Recognition of a SinR family protein by a designed minibinder

The site on this target, a SinR family protein from Alphaproteobacteria, posed a problem of mixed chemistry. Small nonpolar patches lay among charged side chains and exposed backbone groups, so a partner had to cover the former while compensating for any water it stripped from the latter. All structures and outcomes described here were computational predictions, and none was measured.

Target sequence: MAWYVVSYDLRREISSEDYRALYDTLSGAVDFCWPLESVWIVETPRKPSEVIDILVRAGILDDNDGIIVLEITGYGDFRRVKDAQTAEWLNSHITRV

Starting sequence of the 90-residue binder: GIDVVKVIRAVFELAMPASPSTQRFIDSIVSRFAALLEKGDEEKLRELIESVKKELEERAKSSDDPERERRYYARAMNKISGIVNRALNQ

The predicted pose of the binder on its target:
Amino acid sequence: MAWYVVSYDLRREISSEDYRALYDTLSGAVDFCWPLESVWIVETPRKPSEVIDILVRAGILDDNDGIIVLEITGYGDFRRVKDAQTAEWLNSHITRV
Amino acid sequence: GIDVVKVIRAVFELAMPASPSTQRFIDSIVSRFAALLEKGDEEKLRELIESVKKELEERAKSSDDPERERRYYARAMNKISGIVNRALNQ
């Protein structure tokens, strides 16, 4: 079980159906936060390579898209995230430094 | 559709560890969802969702941290229920 930052660059026209599939998939993780438009924080028992493979097999990522998945220790900071509820989640889950 | 089935598989895969036994379990569940979604059988899909919840409960009971795994599986199954409901209303 680990926490990851997932950051992607979807280099295609995104249909509402495709966007819903991306949301449904990442929000189905063990726990999650969606602080920025193309950045998620997720908790999963899967390795980074497995997370990427899952998204590719689901059709969420295509051949031209970029993605990184980095394990985090929870030290960091943030500013002007999506909304107040997201900021509260981050204040309770990370150690701000 | 097929896209819905791919999303259902991805949700289970992100919620469960990689192992041969887990993969067989996910393959079985996904196959059952695919068949019933193709038919549009709403009653059988609801029965399947409840059956999978029971199978996940048995899995959680035999885990190192049953309460935490129950919480994780509950989140995944709520997502699955929403996905299935949207697919049936299209």

The binder met the site through its first helix, the following loop and its fourth helix. Each mutant was made from, and compared with, the best design so far, called the reference. Changes were carried forward only when a mutant became the new reference.

1. Ala10Ile enlarged a first-helix residue that had only grazed target Thr25, Ile54 and Ala58. The mutant was predicted to bind far worse. Isoleucine pressed against all three, while binder Lys6 lost contact with target Ala58. The branched side chain may have been too bulky for the space, disturbing the seating of the helix.

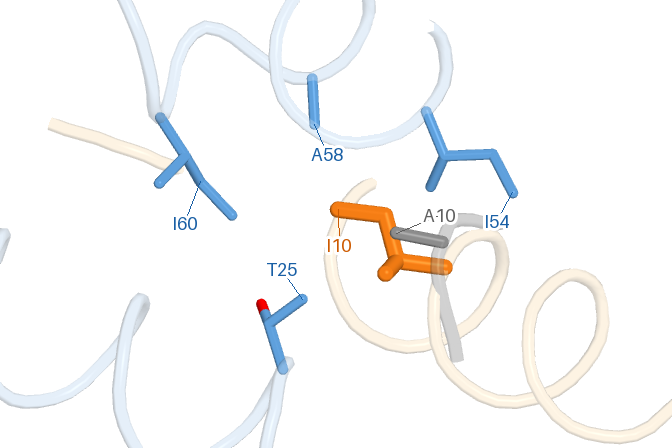
Ala10Ile is shown with the old side chain in gray, the new one in orange, and target Thr25, Ile54, Ala58 and Ile60 in blue. The close-ups each come from a single predicted structure, whose polar contacts are dashed; the text goes by what most predictions agree on, which may be fewer bonds.

2. Leu14Met replaced a first-helix leucine that lay against target Thr25, Val51 and Ile54 and made a backbone hydrogen bond to Thr44. Predicted affinity was essentially unchanged. Methionine kept these contacts and added packing against target Ala29 and Thr44, but binder Arg75 lost its salt bridge to target Asp31, possibly offsetting the gain.

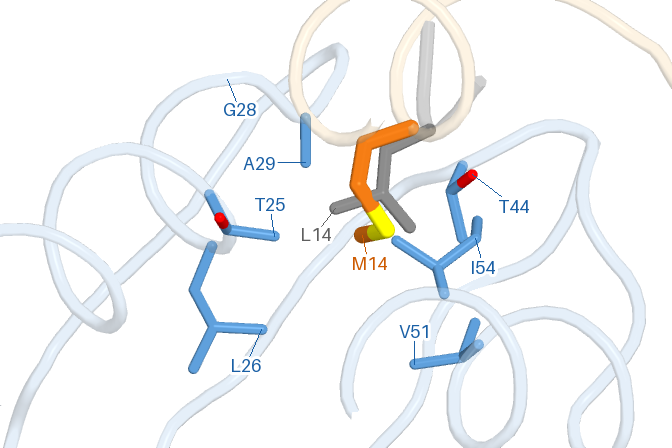
Leu14Met is shown among target Thr25, Ala29, Thr44, Val51 and Ile54.

3. Ile83Thr altered a fourth-helix residue that rested on target Asp24. The change was expected to reduce affinity. Threonine scarcely reached the aspartate, and the bridge from binder Arg75 to target Asp31 was lost, although other polar contacts formed. Isoleucine probably supplied useful packing, even against a charged residue.

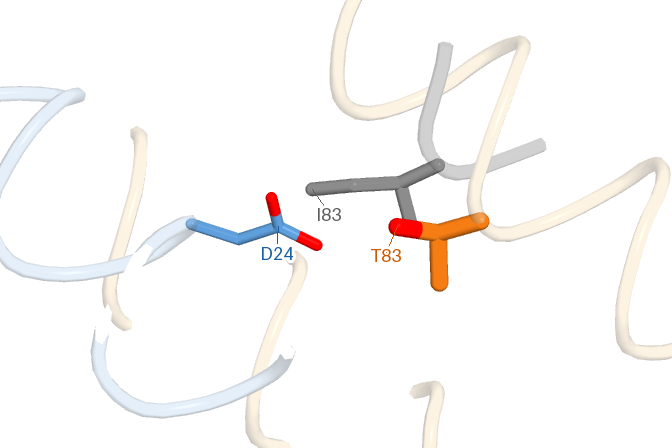
Ile83Thr is shown beside target Asp24.

4. Leu14Met + Tyr72Glu combined the change beside target Thr25, Val51 and Ile54 with replacement of a fourth-helix tyrosine that touched target Met1 and Val30. The mutant was level with the reference by the score. Methionine again broadened its contacts, and glutamate retained only Val30. Since Leu14Met alone had been neutral, the aromatic ring appeared dispensable.

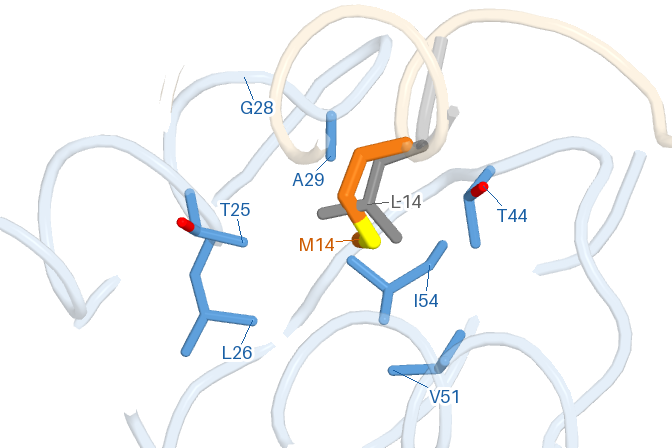
Leu14Met is shown with target Thr25, Leu26, Gly28, Ala29, Thr44, Val51 and Ile54.

5. Asp64Ala removed a charge from a binder loop residue that had no lasting contact with the target. The mutant was predicted to bind about as well as the reference. Alanine likewise stayed clear of the target, which probably explained the indifference, despite some rearranged polar contacts elsewhere.

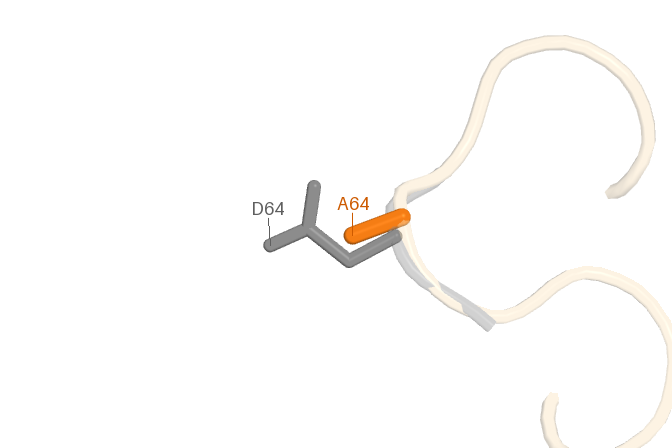
Asp64Ala is shown with no target residue near enough to be drawn.

6. Arg75Lys shortened a fourth-helix residue that formed a salt bridge with target Asp31 and a hydrogen bond to the backbone of Val30. No appreciable effect on affinity was expected. Lysine kept the bridge and exchanged the hydrogen bond for contact with target Phe32, apparently an even trade.

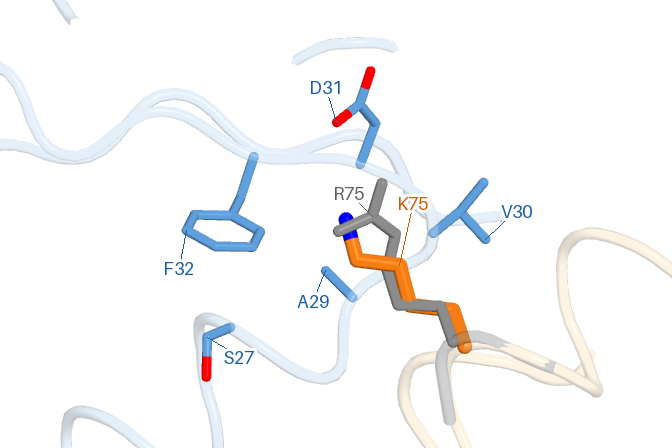
Arg75Lys is shown near target Val30, Asp31 and Phe32.

7. Pro17Ala + Ile83Tyr changed a loop proline lying against target Pro45 and the isoleucine on target Asp24. This pair was inferior by the score. Both contacts survived and tyrosine added a hydrogen bond to Asp24, but binder Val7 lost target Ala21. A preference for isoleucine at 83 would also fit mutant 3, although losing the rigid proline could have contributed.

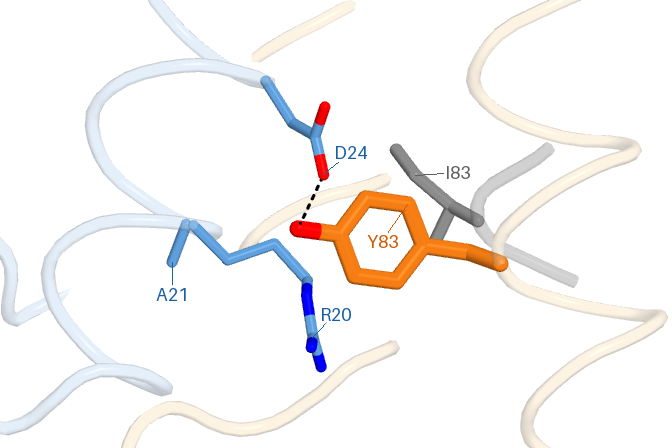
Ile83Tyr is shown with target Arg20, Ala21 and Asp24.

8. Arg86Tyr replaced a fourth-helix arginine that paired with target Asp24 while lying against the like-charged target Arg20. Predicted binding hardly moved. Tyrosine kept the contact with Arg20 and gave up the salt bridge, so the loss of an attraction and of a repulsion may have cancelled.

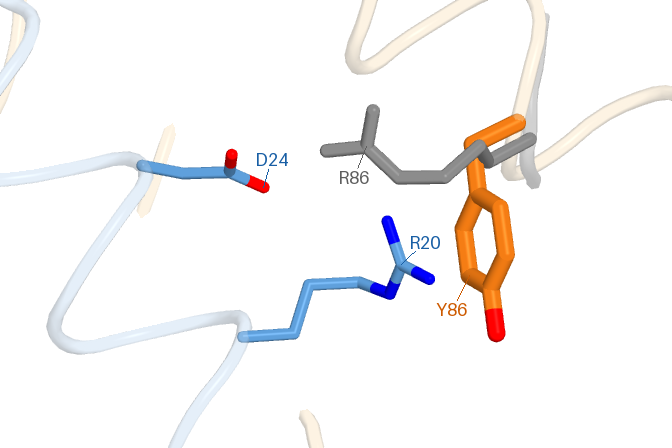
Arg86Tyr is shown beside target Arg20 and Asp24.

9. Met16Leu + Arg75Ala altered a loop residue with a backbone hydrogen bond to target Arg46, and the arginine that engaged target Val30 and Asp31. The mutant was comparable to the reference by the score. Leucine preserved the backbone bond, whereas alanine only brushed Val30. The arginine seemed inessential, though a new salt bridge from binder Arg68 to target Glu43 may have compensated.

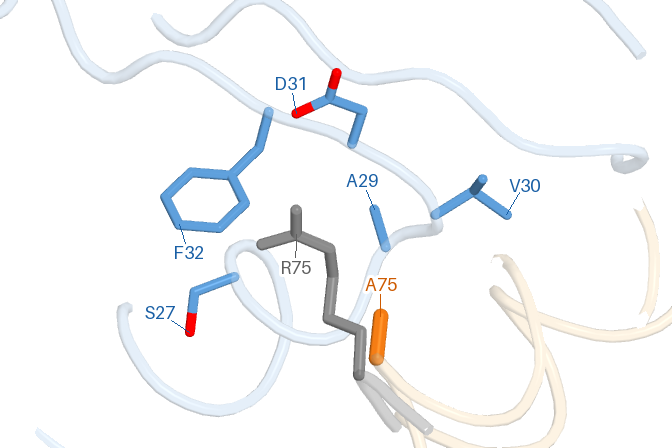
Arg75Ala is shown opposite target Val30, Asp31 and Phe32.

10. Arg75Leu + Lys79His replaced the same partner of Val30 and Asp31, along with a fourth-helix lysine that formed a salt bridge to target Asp24 and a hydrogen bond to Ser27. Together they were expected to reduce affinity. Leucine made little contact, while histidine touched target Tyr23 and Asp24 and hydrogen-bonded to Ser27 and the Asp24 backbone. Losing both salt bridges while covering a polar ring may have been costly, but neither change was tested alone.

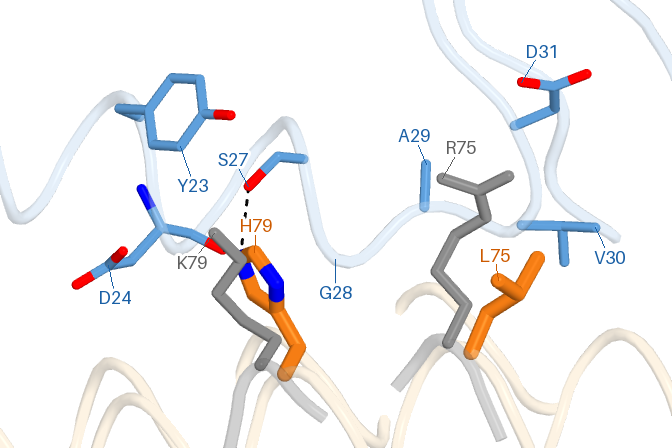
Arg75Leu + Lys79His is shown with target Tyr23, Asp24, Ser27, Val30 and Asp31.

11. Lys6Tyr + Ala18Ser changed a first-helix lysine touching target Ala58 and a loop alanine touching target Arg46. The mutant was predicted to bind worse. Both contacts persisted, tyrosine also reached target Arg57, and serine hydrogen-bonded to target Glu50. These added contacts did not explain the decline.

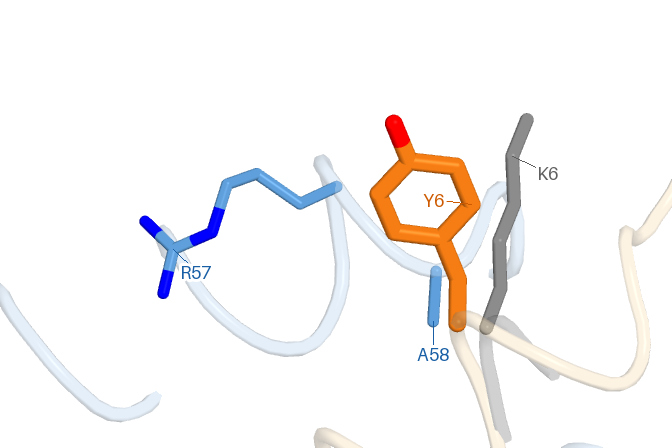
Lys6Tyr is shown beside target Arg57 and Ala58.

12. Lys79Ile put a hydrocarbon side chain in place of the lysine that bonded to target Asp24 and Ser27. The change was expected to enhance affinity, and the mutant became the reference. Isoleucine lay against both residues without polar bonds. Binder Ile2 gained contact with target Glu17, and binder Leu14 shifted from target Ile54 toward Leu26 and Ala29. The lysine's bonds may not have repaid the cost of dehydrating its charge, a penalty that isoleucine avoided.

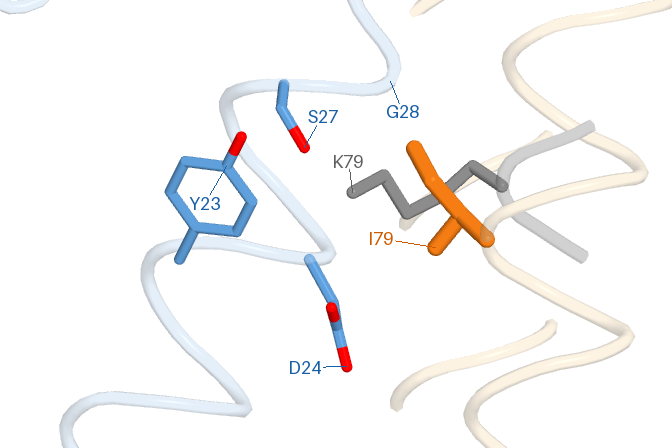
Lys79Ile is shown with target Tyr23, Asp24, Ser27 and Gly28.

13. Glu13Gln + Ala18Pro changed the loop alanine beside target Arg46 and a first-helix glutamate that paired with target Arg57, touched Ile54 and made a backbone hydrogen bond to Arg46. Predicted affinity stayed about the same. Glutamine kept all but the salt bridge and proline still touched Arg46, although binder Pro17 lost its backbone bond to that residue. The bridge to Arg57 thus seemed to be worth little.

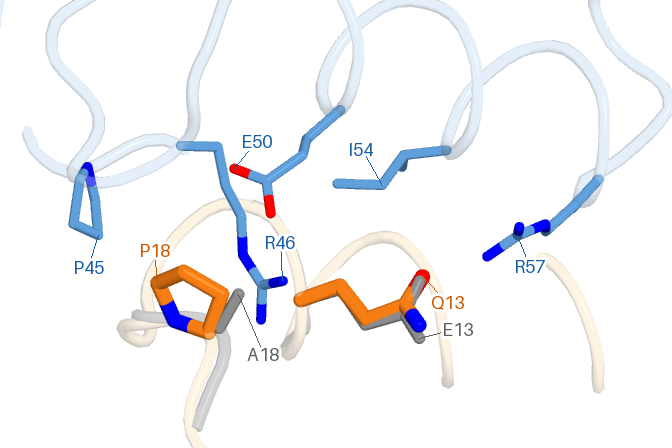
Glu13Gln + Ala18Pro is shown near target Pro45, Arg46, Glu50, Ile54 and Arg57.

14. Glu13Gln + Leu14Met again neutralized the partner of target Arg57, and replaced the leucine that now touched target Leu26, Ala29, Thr44 and Val51. Superior by the score, this mutant became the reference. Methionine gave up Leu26 but reached target Thr25 and Ile54, and glutamine settled against target Arg46. Binder Val7 and Val11 gained contact with target Ala21 and Asp24, respectively. Flexible methionine may have suited the interface as rearranged by Ile79, but both changes had appeared in neutral mutants and neither could be credited alone.

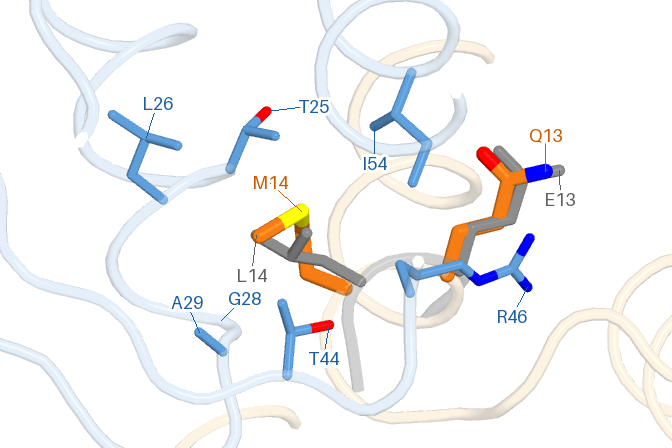
Glu13Gln + Leu14Met is shown among target Thr25, Ala29, Thr44, Arg46 and Ile54.

15. Lys6Gln + Val11Ala altered a lysine that by now only skimmed target Arg57 and Ala58, and a first-helix valine resting on target Asp24. The mutant was predicted to bind worse. Glutamine drew closer to Arg57 and Ala58, but alanine left Asp24, and binder Val7 and Met14 lost target Ala21 and Thr25, respectively. The first helix may have tilted away from that stretch of the target, through either change or both.

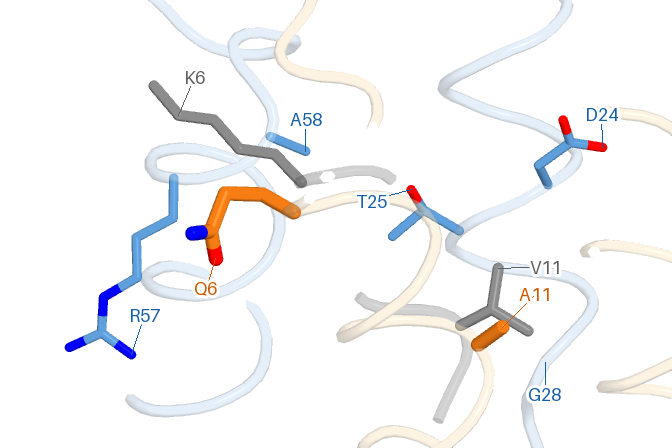
Lys6Gln + Val11Ala is shown with target Asp24, Thr25, Gly28, Arg57 and Ala58.

16. Met14Val + Ile79Lys shortened the methionine spanning target Thr25, Ala29, Thr44, Val51 and Ile54, and restored lysine where isoleucine covered target Asp24 and Ser27. The pair was expected to reduce affinity greatly. Lysine recovered its polar bonds, while valine kept the backbone bond to Thr44 but otherwise reached only target Gly28 and Ala29. Reversing mutant 12 probably explained part of the loss, and uncovering Val51 and Ile54 plausibly added to it.

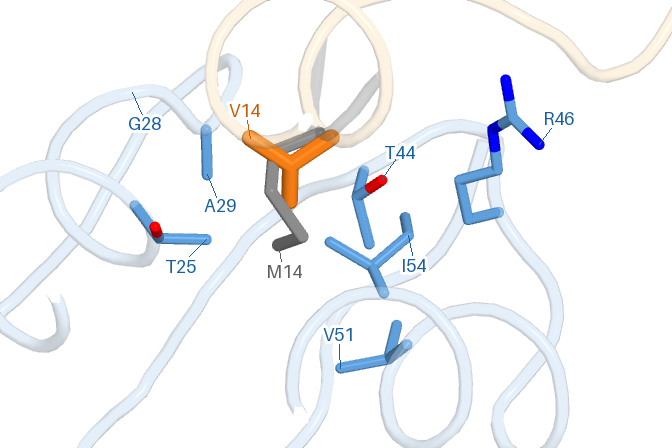
Met14Val is shown among target Thr25, Gly28, Ala29, Thr44, Val51 and Ile54.

17. Ile2Lys + Arg75Glu changed a residue near the binder's amino terminus that touched target Glu17, Asp18 and Ala21, and the arginine that now touched target Phe32 and hydrogen-bonded to the backbone of Ser27, Ala29 and Val30. The result was inferior by the score. Lysine left Glu17, paired with Asp18 and bonded to the backbone of target Gly59, while glutamate made no sustained contact. A carboxylate would be poorly suited to backbone carbonyls and nearby target Asp31, but the effects of the two changes were not separated.

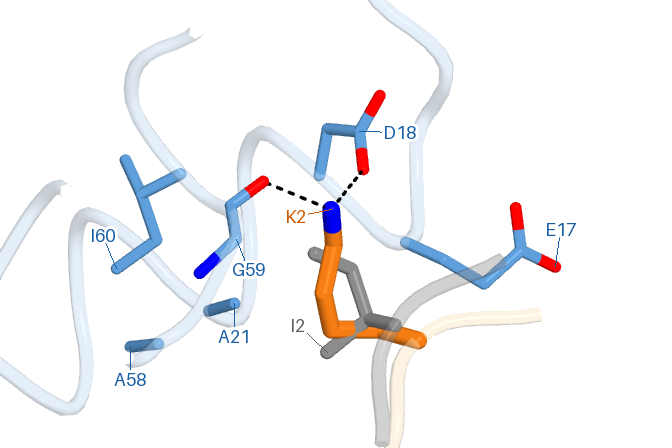
Ile2Lys is shown near target Glu17, Asp18, Ala21 and Gly59.

The best design overall was mutant 14, carrying Glu13Gln + Leu14Met + Lys79Ile. It was predicted to bind far better than the starting design, and its interface was modelled with confidence.

Final sequence: GIDVVKVIRAVFQMAMPASPSTQRFIDSIVSRFAALLEKGDEEKLRELIESVKKELEERAKSSDDPERERRYYARAMNIISGIVNRALNQ

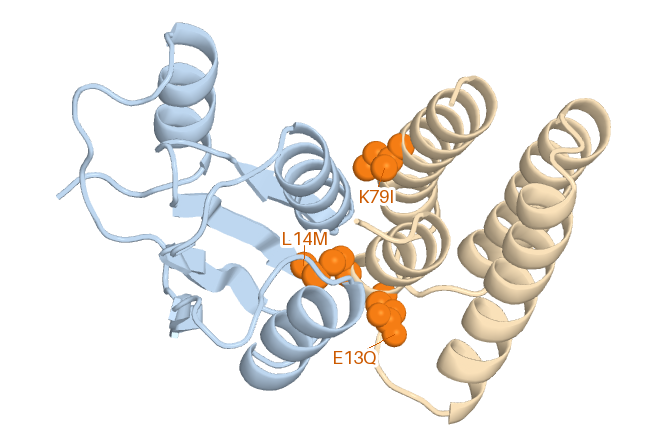
The final complex is shown with the target in pale blue, the binder in pale orange, and the side chains that differ from the start as orange spheres.

The predictions favored nonpolar side chains of well-matched size. Binder position 14 called for a long one, methionine in the best design, reaching across target Thr25, Ala29, Thr44, Val51 and Ile54, whereas position 10 did far better with alanine than with isoleucine. Isoleucine was preferred at binder 79, over target Asp24 and Ser27, and at 83, over Asp24. Support for binder Val11 and Ile2 came only from paired changes. Backbone hydrogen bonds from binder positions 13, 14, 16 and 17 to target Thr44 and Arg46 completed this core, with neutral glutamine sufficient at 13. Binder positions 64, 72 and 86 tolerated the replacements tried, and 75 accepted lysine or alanine.

The predictions argued against bulk at binder 10 and threonine at 83. Less certainly, because other changes accompanied them, they also disfavored valine at 14, glutamate at 75, histidine at 79 and tyrosine at 83. Additional salt bridges and hydrogen bonds did not reliably improve predicted affinity, even at so polar a site.